Editing a nanobody against a Halochromatium protein

A tryptophan on one strand of the target marks this site, among other strand residues and arginine-bearing loops. The target is a restriction endonuclease domain-containing protein from Halochromatium sp., possibly just one domain of it. Every structure and effect reported here comes from computation, not measurement.

Target: MLSDLDGDLGSVLQERFALLNQRHSFKPGDLVCWKPGLKNRRVPAYGNPAVVLEVLEAPITDGETESGSTYFREPLSLVLGLFWDREPGRGDFVAFHFDGRRFEPFEPERA

Starting nanobody: DVQLQESGGGLVQAGGSLRLSCAASGSISDFDMMGWWRQAPGKEREFVARITIGGITDLADSVKGRFTISIDSAENTLALQMNRLKPEDTAVYYCFAYGDDNYWGQGTQVTVSS

In silico complex, binder last:
């Protein structure tokens, strides 16, 4: 990971900042995927789509507040549906909370 | 190394209730989700219920309306409330967690008599 960034680490950090602040308007039914370099959960994998189930107007910051940490609070503003990729339950449709700033529209390839 | 330990199983008459608990040796906030699977004699293990750390739940159709899954973050435990139990709910119930690896508990027997 860092070896891929060695030559332009500062520029890549600025690029990631710009991507994180690039806001998209999402609605239920939209397909989304991780923005490059901004994945912070085990699922979905990079390049795999998820579908927006709900957009939360009042994002959740649960867990981080209860842990007592005041240095970072990630607003969880989307509920995404995705297909689970591990046994047991591979292929099940499951839903998770995510930070919507880390996601961008997914464009399925045309036939 | 994560260890999961179930408790709360036993013998109950049809129509009765039981509450299963699963204690984890590590923080449950490190998992993507936790759940319950069950296995009756001679059958494959089947899904019962699951919950994400954020509280989103999913239940098998056969138990919807009767079972409730929850996490108690303060006690670091997963629970399954089982109401209106039927003889076909008789099985060994396994706690399960999805994290870096998959982790299973040892199982707790639930037996529902008519």

Numbering runs sequentially along each chain, not by an antibody scheme. Each trial edits the template, the best nanobody so far.

Does binding go down after M to Y at position 33? Prediction: yes, sharply. In CDR1, methionine packs against the target's W84, V94 and F96. Tyrosine misses V94, and CDR3 loses hydrogen bonds to the target's R86 and P88. A rigid ring may fit this hydrophobic patch less well than a flexible chain.

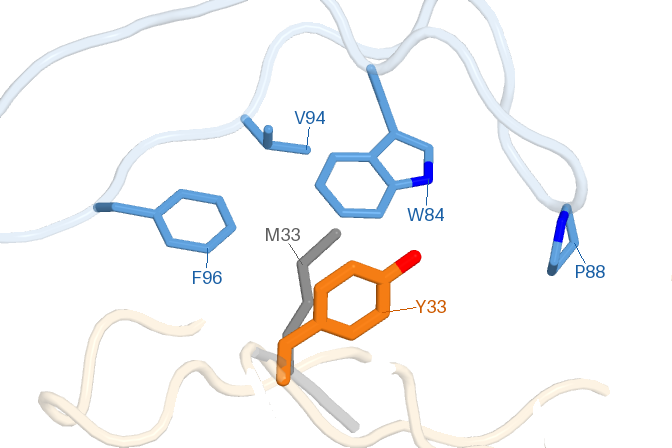
M to Y at position 33 beside target W84, P88, V94 and F96, with the old side chain gray, the new orange and the target blue. The close-ups each come from a single predicted structure, whose polar contacts are dashed; only those that persist from model to model count as bonds in the text.

Is Y to K at position 98 affinity-enhancing, reducing or neutral? Prediction: strongly reducing, with no reliable pose. This CDR3 tyrosine lies against the target's W84 and P88 and hydrogen-bonds to the P88 backbone. Lysine probably suffers from lacking a ring and bringing positive charge near target arginines.

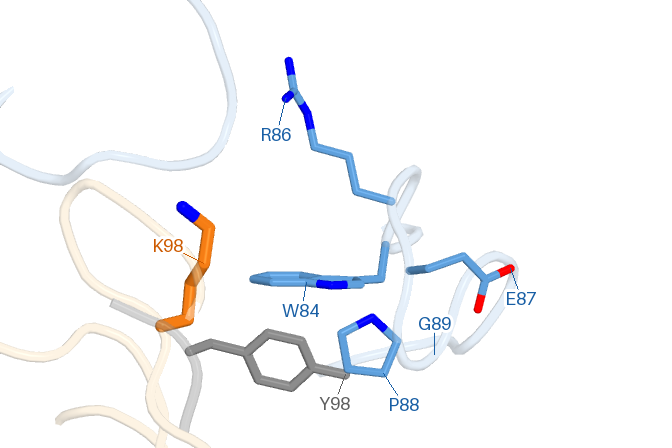
Y to K at position 98, with target W84 and R86 through G89.

Could T to Y at position 52, G to Q at 99 and D to Y at 100 weaken the interaction? Prediction: yes, greatly, leaving the pose uncertain. Originally, T52 in CDR2 touches the target's F96, while in CDR3 the G99 backbone bonds to target R86 and D100 pairs with target R42. Larger side chains may crowd the interface, but none is individually implicated.

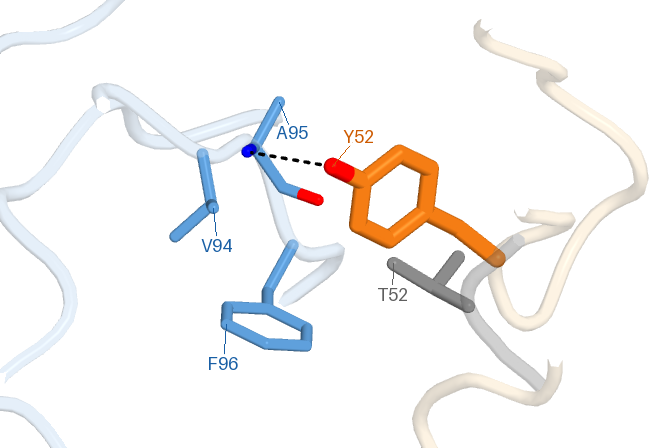
T to Y at position 52, with target V94, A95 and F96.

Can D to S at position 30, R to P at 50 and I to T at 56 be regarded as beneficial? Prediction: no, they are very detrimental, and no dependable pose emerges. The template's D30 backbone bonds to target R42, R50 forms a salt bridge with target D92, and I56 covers target A95 through H97. Proline removes that charge and may distort the CDR2 strand, though the edits cannot be separated.

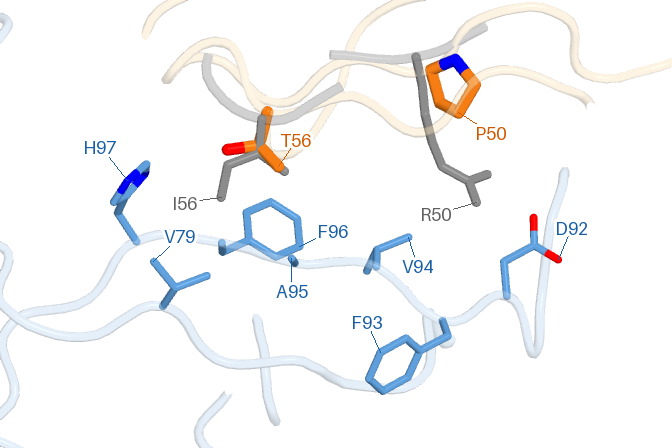
I to T at position 56 and R to P at 50, laid onto the earlier pose, with target V79 and D92 through H97.

If the template acquires D to Q at position 30, which way does binding move? Prediction: probably nowhere, so the template stays. This CDR1 residue bonds to the target's R42 through its backbone, which glutamine does equally well.

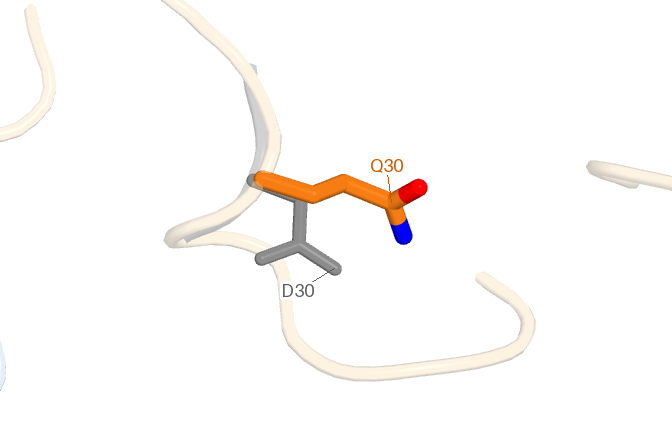
D to Q at position 30, with no target residue close enough to draw.

How does R to M at position 50 look for binding? Prediction: very poor, with no trustworthy pose. This CDR2 arginine packs against the target's D92 and V94 and pairs with the D92 carboxylate. Methionine is long but uncharged, suggesting that the salt bridge matters.

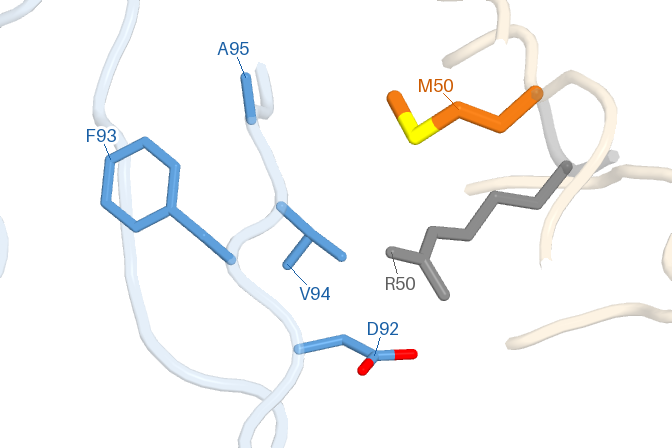
R to M at position 50, with target D92 through A95.

Does binding drop after I to W at position 56? Prediction: no, it rises, and this becomes the template. Isoleucine touches the target's A95, F96 and H97, whereas tryptophan covers V94 and A95 in a shifted pose. The binder's T52 and I53 gain hydrogen bonds to the backbone of target A95 and H97, and I53 reaches target R41, although M33 leaves target F96. The broad ring seems to seat CDR2 better along this strand.

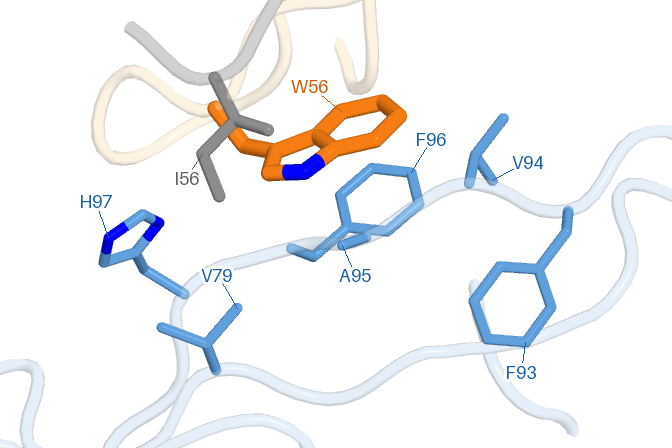
I to W at position 56, with target V79 and F93 through H97.

Which category fits D to G at position 32, Y to N at 98 and G to I at 99? Prediction: strongly affinity-reducing, with the pose unresolved. The edits remove CDR1's salt bridge to target R42 and the ring against target W84, R86 and P88, and add bulk where the binder's backbone meets R86. Any of these could be responsible.

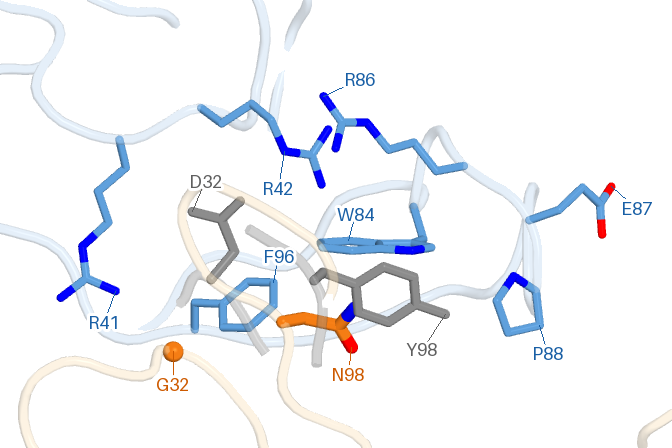
Y to N at position 98 and D to G at 32, with target residues including R42, W84, R86 and P88.

Could T to G at position 52, F to L at 96 and D to L at 101 weaken the interaction? Prediction: yes, they likely do. Glycine gives up threonine's bond to target A95 and most contact with target F96. In CDR3, L96 packs more closely against target P88, but L101 loses the backbone bond to target R86. The binder's Y98 also loses a bond to target W84, so the cost may be shared.

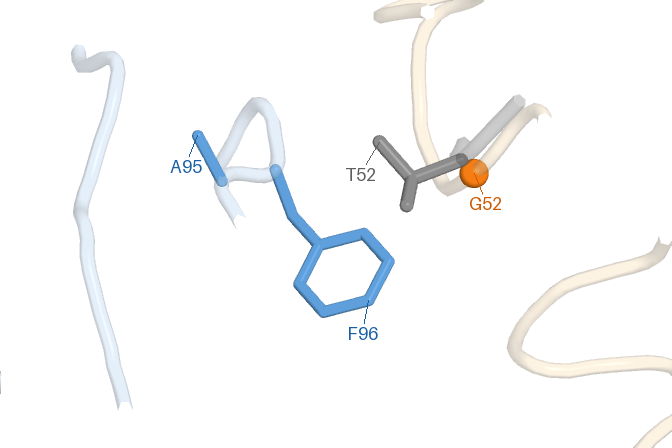
T to G at position 52, with target A95 and F96.

Is D to N at position 100 beneficial? Prediction: no, it is inconsequential and is not kept. The salt bridge to the target's R42 becomes a hydrogen bond, so a neutral polar partner apparently suffices.

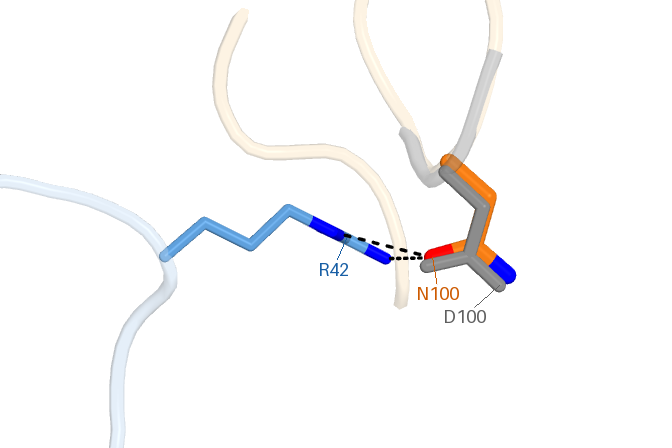
D to N at position 100, with target R42.

Suppose the template acquires D to R at position 101: where does binding go? Prediction: it stays about flat, and the template stands. The backbone bond to target R86 and the binder's D100 salt bridge to target R42 disappear. The binder's D32 now pairs with R86, perhaps compensating.

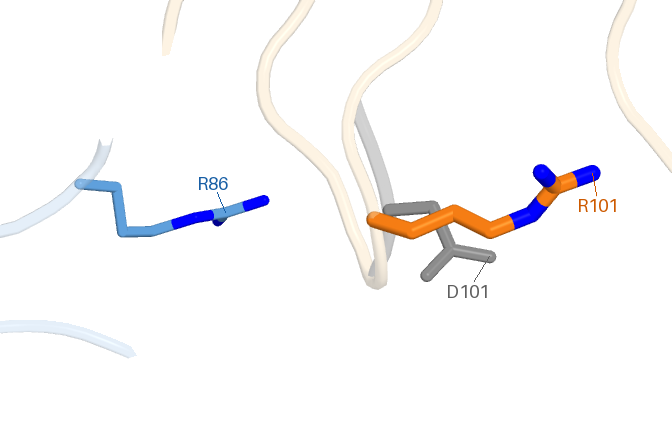
D to R at position 101, with target R86.

How do D to E at position 30, I to Y at 53 and Y to W at 98 look? Prediction: promising; binding improves, and all three enter the template. E30 keeps the backbone bond to target R42. In CDR2, Y53 retains isoleucine's contacts, adds hydrogen bonds to target R41 and D62, and reaches target L76. W98 trades target P88 for R42 and V43 while still touching W84 and R86. The pose shifts, and two CDR3 backbone bonds to R86 go. Aromatic rings suit arginine-rich surfaces, but no edit can be credited alone.

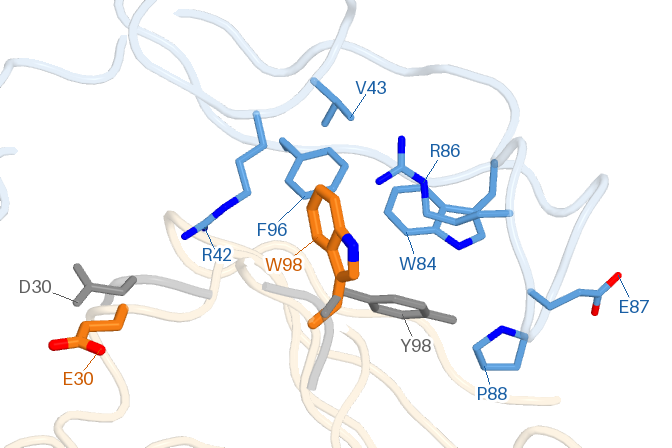
Y to W at position 98 and D to E at 30, with target residues including R42, V43, W84 and R86.

Is binding lower after F to H at position 31? Prediction: yes, much lower. This CDR1 phenylalanine only grazes the target's R42, and histidine makes no lasting contact, so direct contacts explain little. The binder's E30 and W98 both lose R42, hinting that the phenylalanine supports the loop's shape.

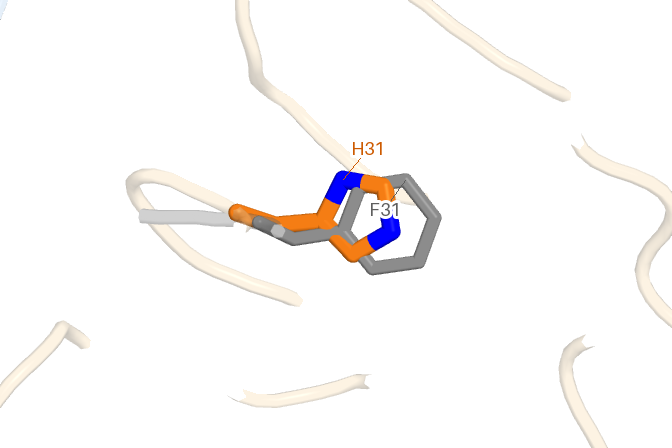
F to H at position 31, with no target residue close enough to draw.

How should D to S at position 32, T to I at 52 and D to V at 58 be categorised? Prediction: strongly affinity-reducing, without a credible pose. The template's D32 pairs with target R42, T52 bonds to target A95, and D58 in CDR2 only brushes target F93. Losing the charge or the threonine hydroxyl is a plausible but unisolated cause.

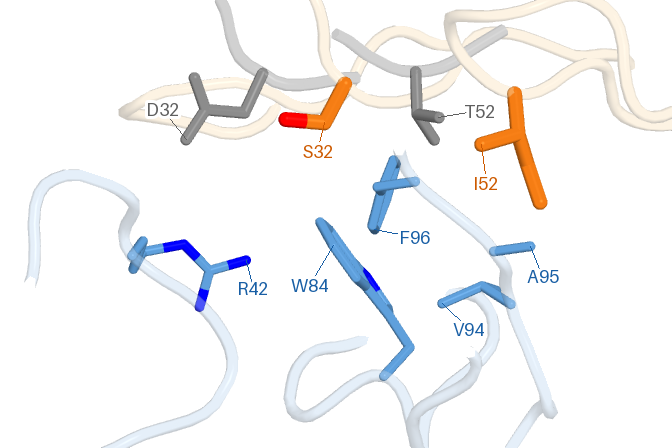
T to I at position 52 and D to S at 32, with target R42, W84 and V94 through F96.

Could D to N at position 100 weaken the current template? Prediction: unlikely; binding stays similar, and the edit is left out. Asparagine again hydrogen-bonds to target R42 in place of the salt bridge, while the binder's D32 gains a pairing with target R41.

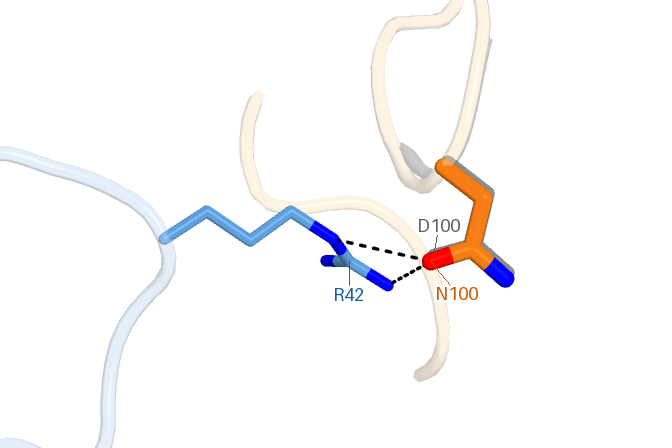
D to N at position 100, with target R42.

Can G to L at position 55, W to F at 56 and G to K at 99 count as beneficial? Prediction: no, they are detrimental. In CDR2, L55 reaches target Y71, and F56 leaves target V94 for V79, F96 and H97, keeping A95. K99 adds packing against target R42. However, the binder's Y53 loses its bond to target R41, and R50 packs less against target D92. The new contacts apparently fail to repay these losses.

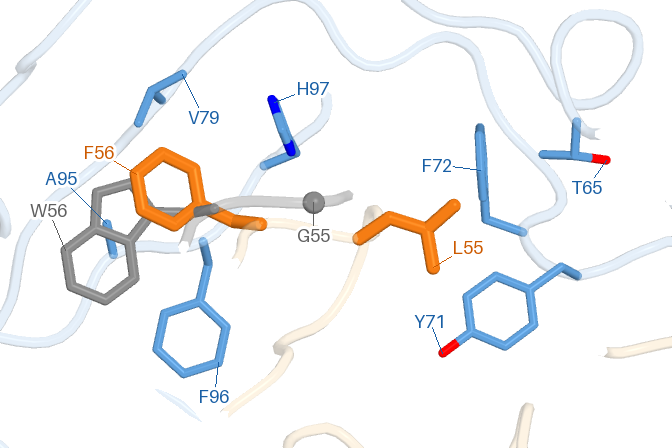
W to F at position 56 and G to L at 55, with target residues including Y71, V79 and A95 through H97.

With E to D at position 30, D to N at 32 and R to F at 50, which way would binding move? Prediction: steeply downward, with no settled pose. Position 30 merely returns to its starting residue, but the other edits remove salt bridges to target R42 and D92. Losing R50 could suffice, given the methionine result.

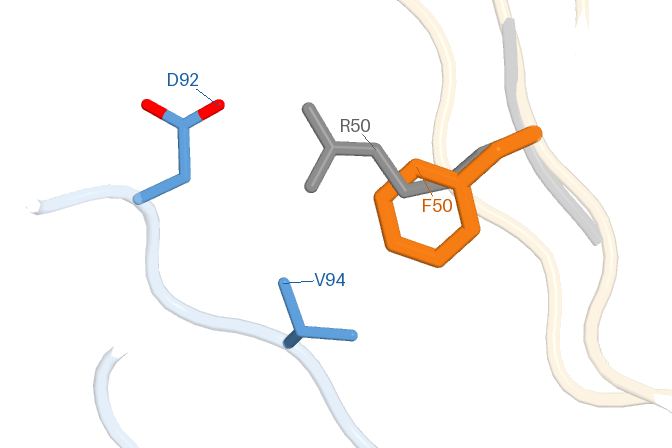
R to F at position 50, laid onto the earlier pose, with target D92 and V94.

How do G to L at position 55, W to L at 56 and F to M at 96 look? Prediction: very poor. L55 finds no stable contact, L56 covers target A95 through H97 as isoleucine did, and M96 still touches target P88. The binder's W98 slips from target R42 and V43 toward P88. Losing the large ring at 56 may contribute, but this is not isolated.

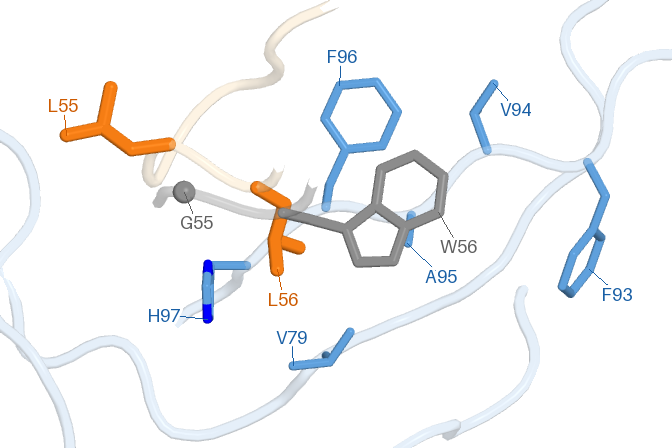
W to L at position 56 and G to L at 55, with target V79 and F93 through H97.

The best design carries E30, Y53, W56 and W98. It is predicted to bind far better than the start, with a confidently modelled interface.

Final nanobody: DVQLQESGGGLVQAGGSLRLSCAASGSISEFDMMGWWRQAPGKEREFVARITYGGWTDLADSVKGRFTISIDSAENTLALQMNRLKPEDTAVYYCFAWGDDNYWGQGTQVTVSS

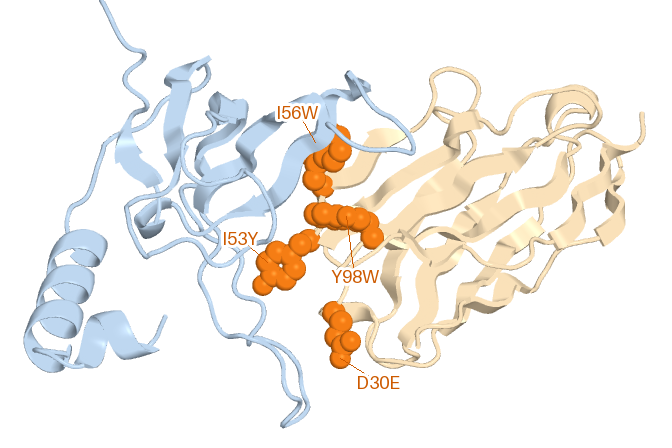
The final complex, with the target pale blue, the binder pale orange and changed side chains as orange spheres.

The predictions favor arginine at binder position 50 facing target D92, tryptophan at 56 over target V94 and A95, methionine at 33 against target W84 and V94, and phenylalanine at 31. They also favor an aromatic at 98 beside target W84 and tyrosine at 53 toward target R41 and D62, although Y53 and W98 are supported only together with E30. The binder's D32, T52 and G99 are worth keeping, on evidence from combined edits alone. Positions 30, 100 and 101 tolerate the polar replacements tried singly. The edits to avoid are an uncharged residue at 50, lysine at 98, tyrosine at 33 and histidine at 31.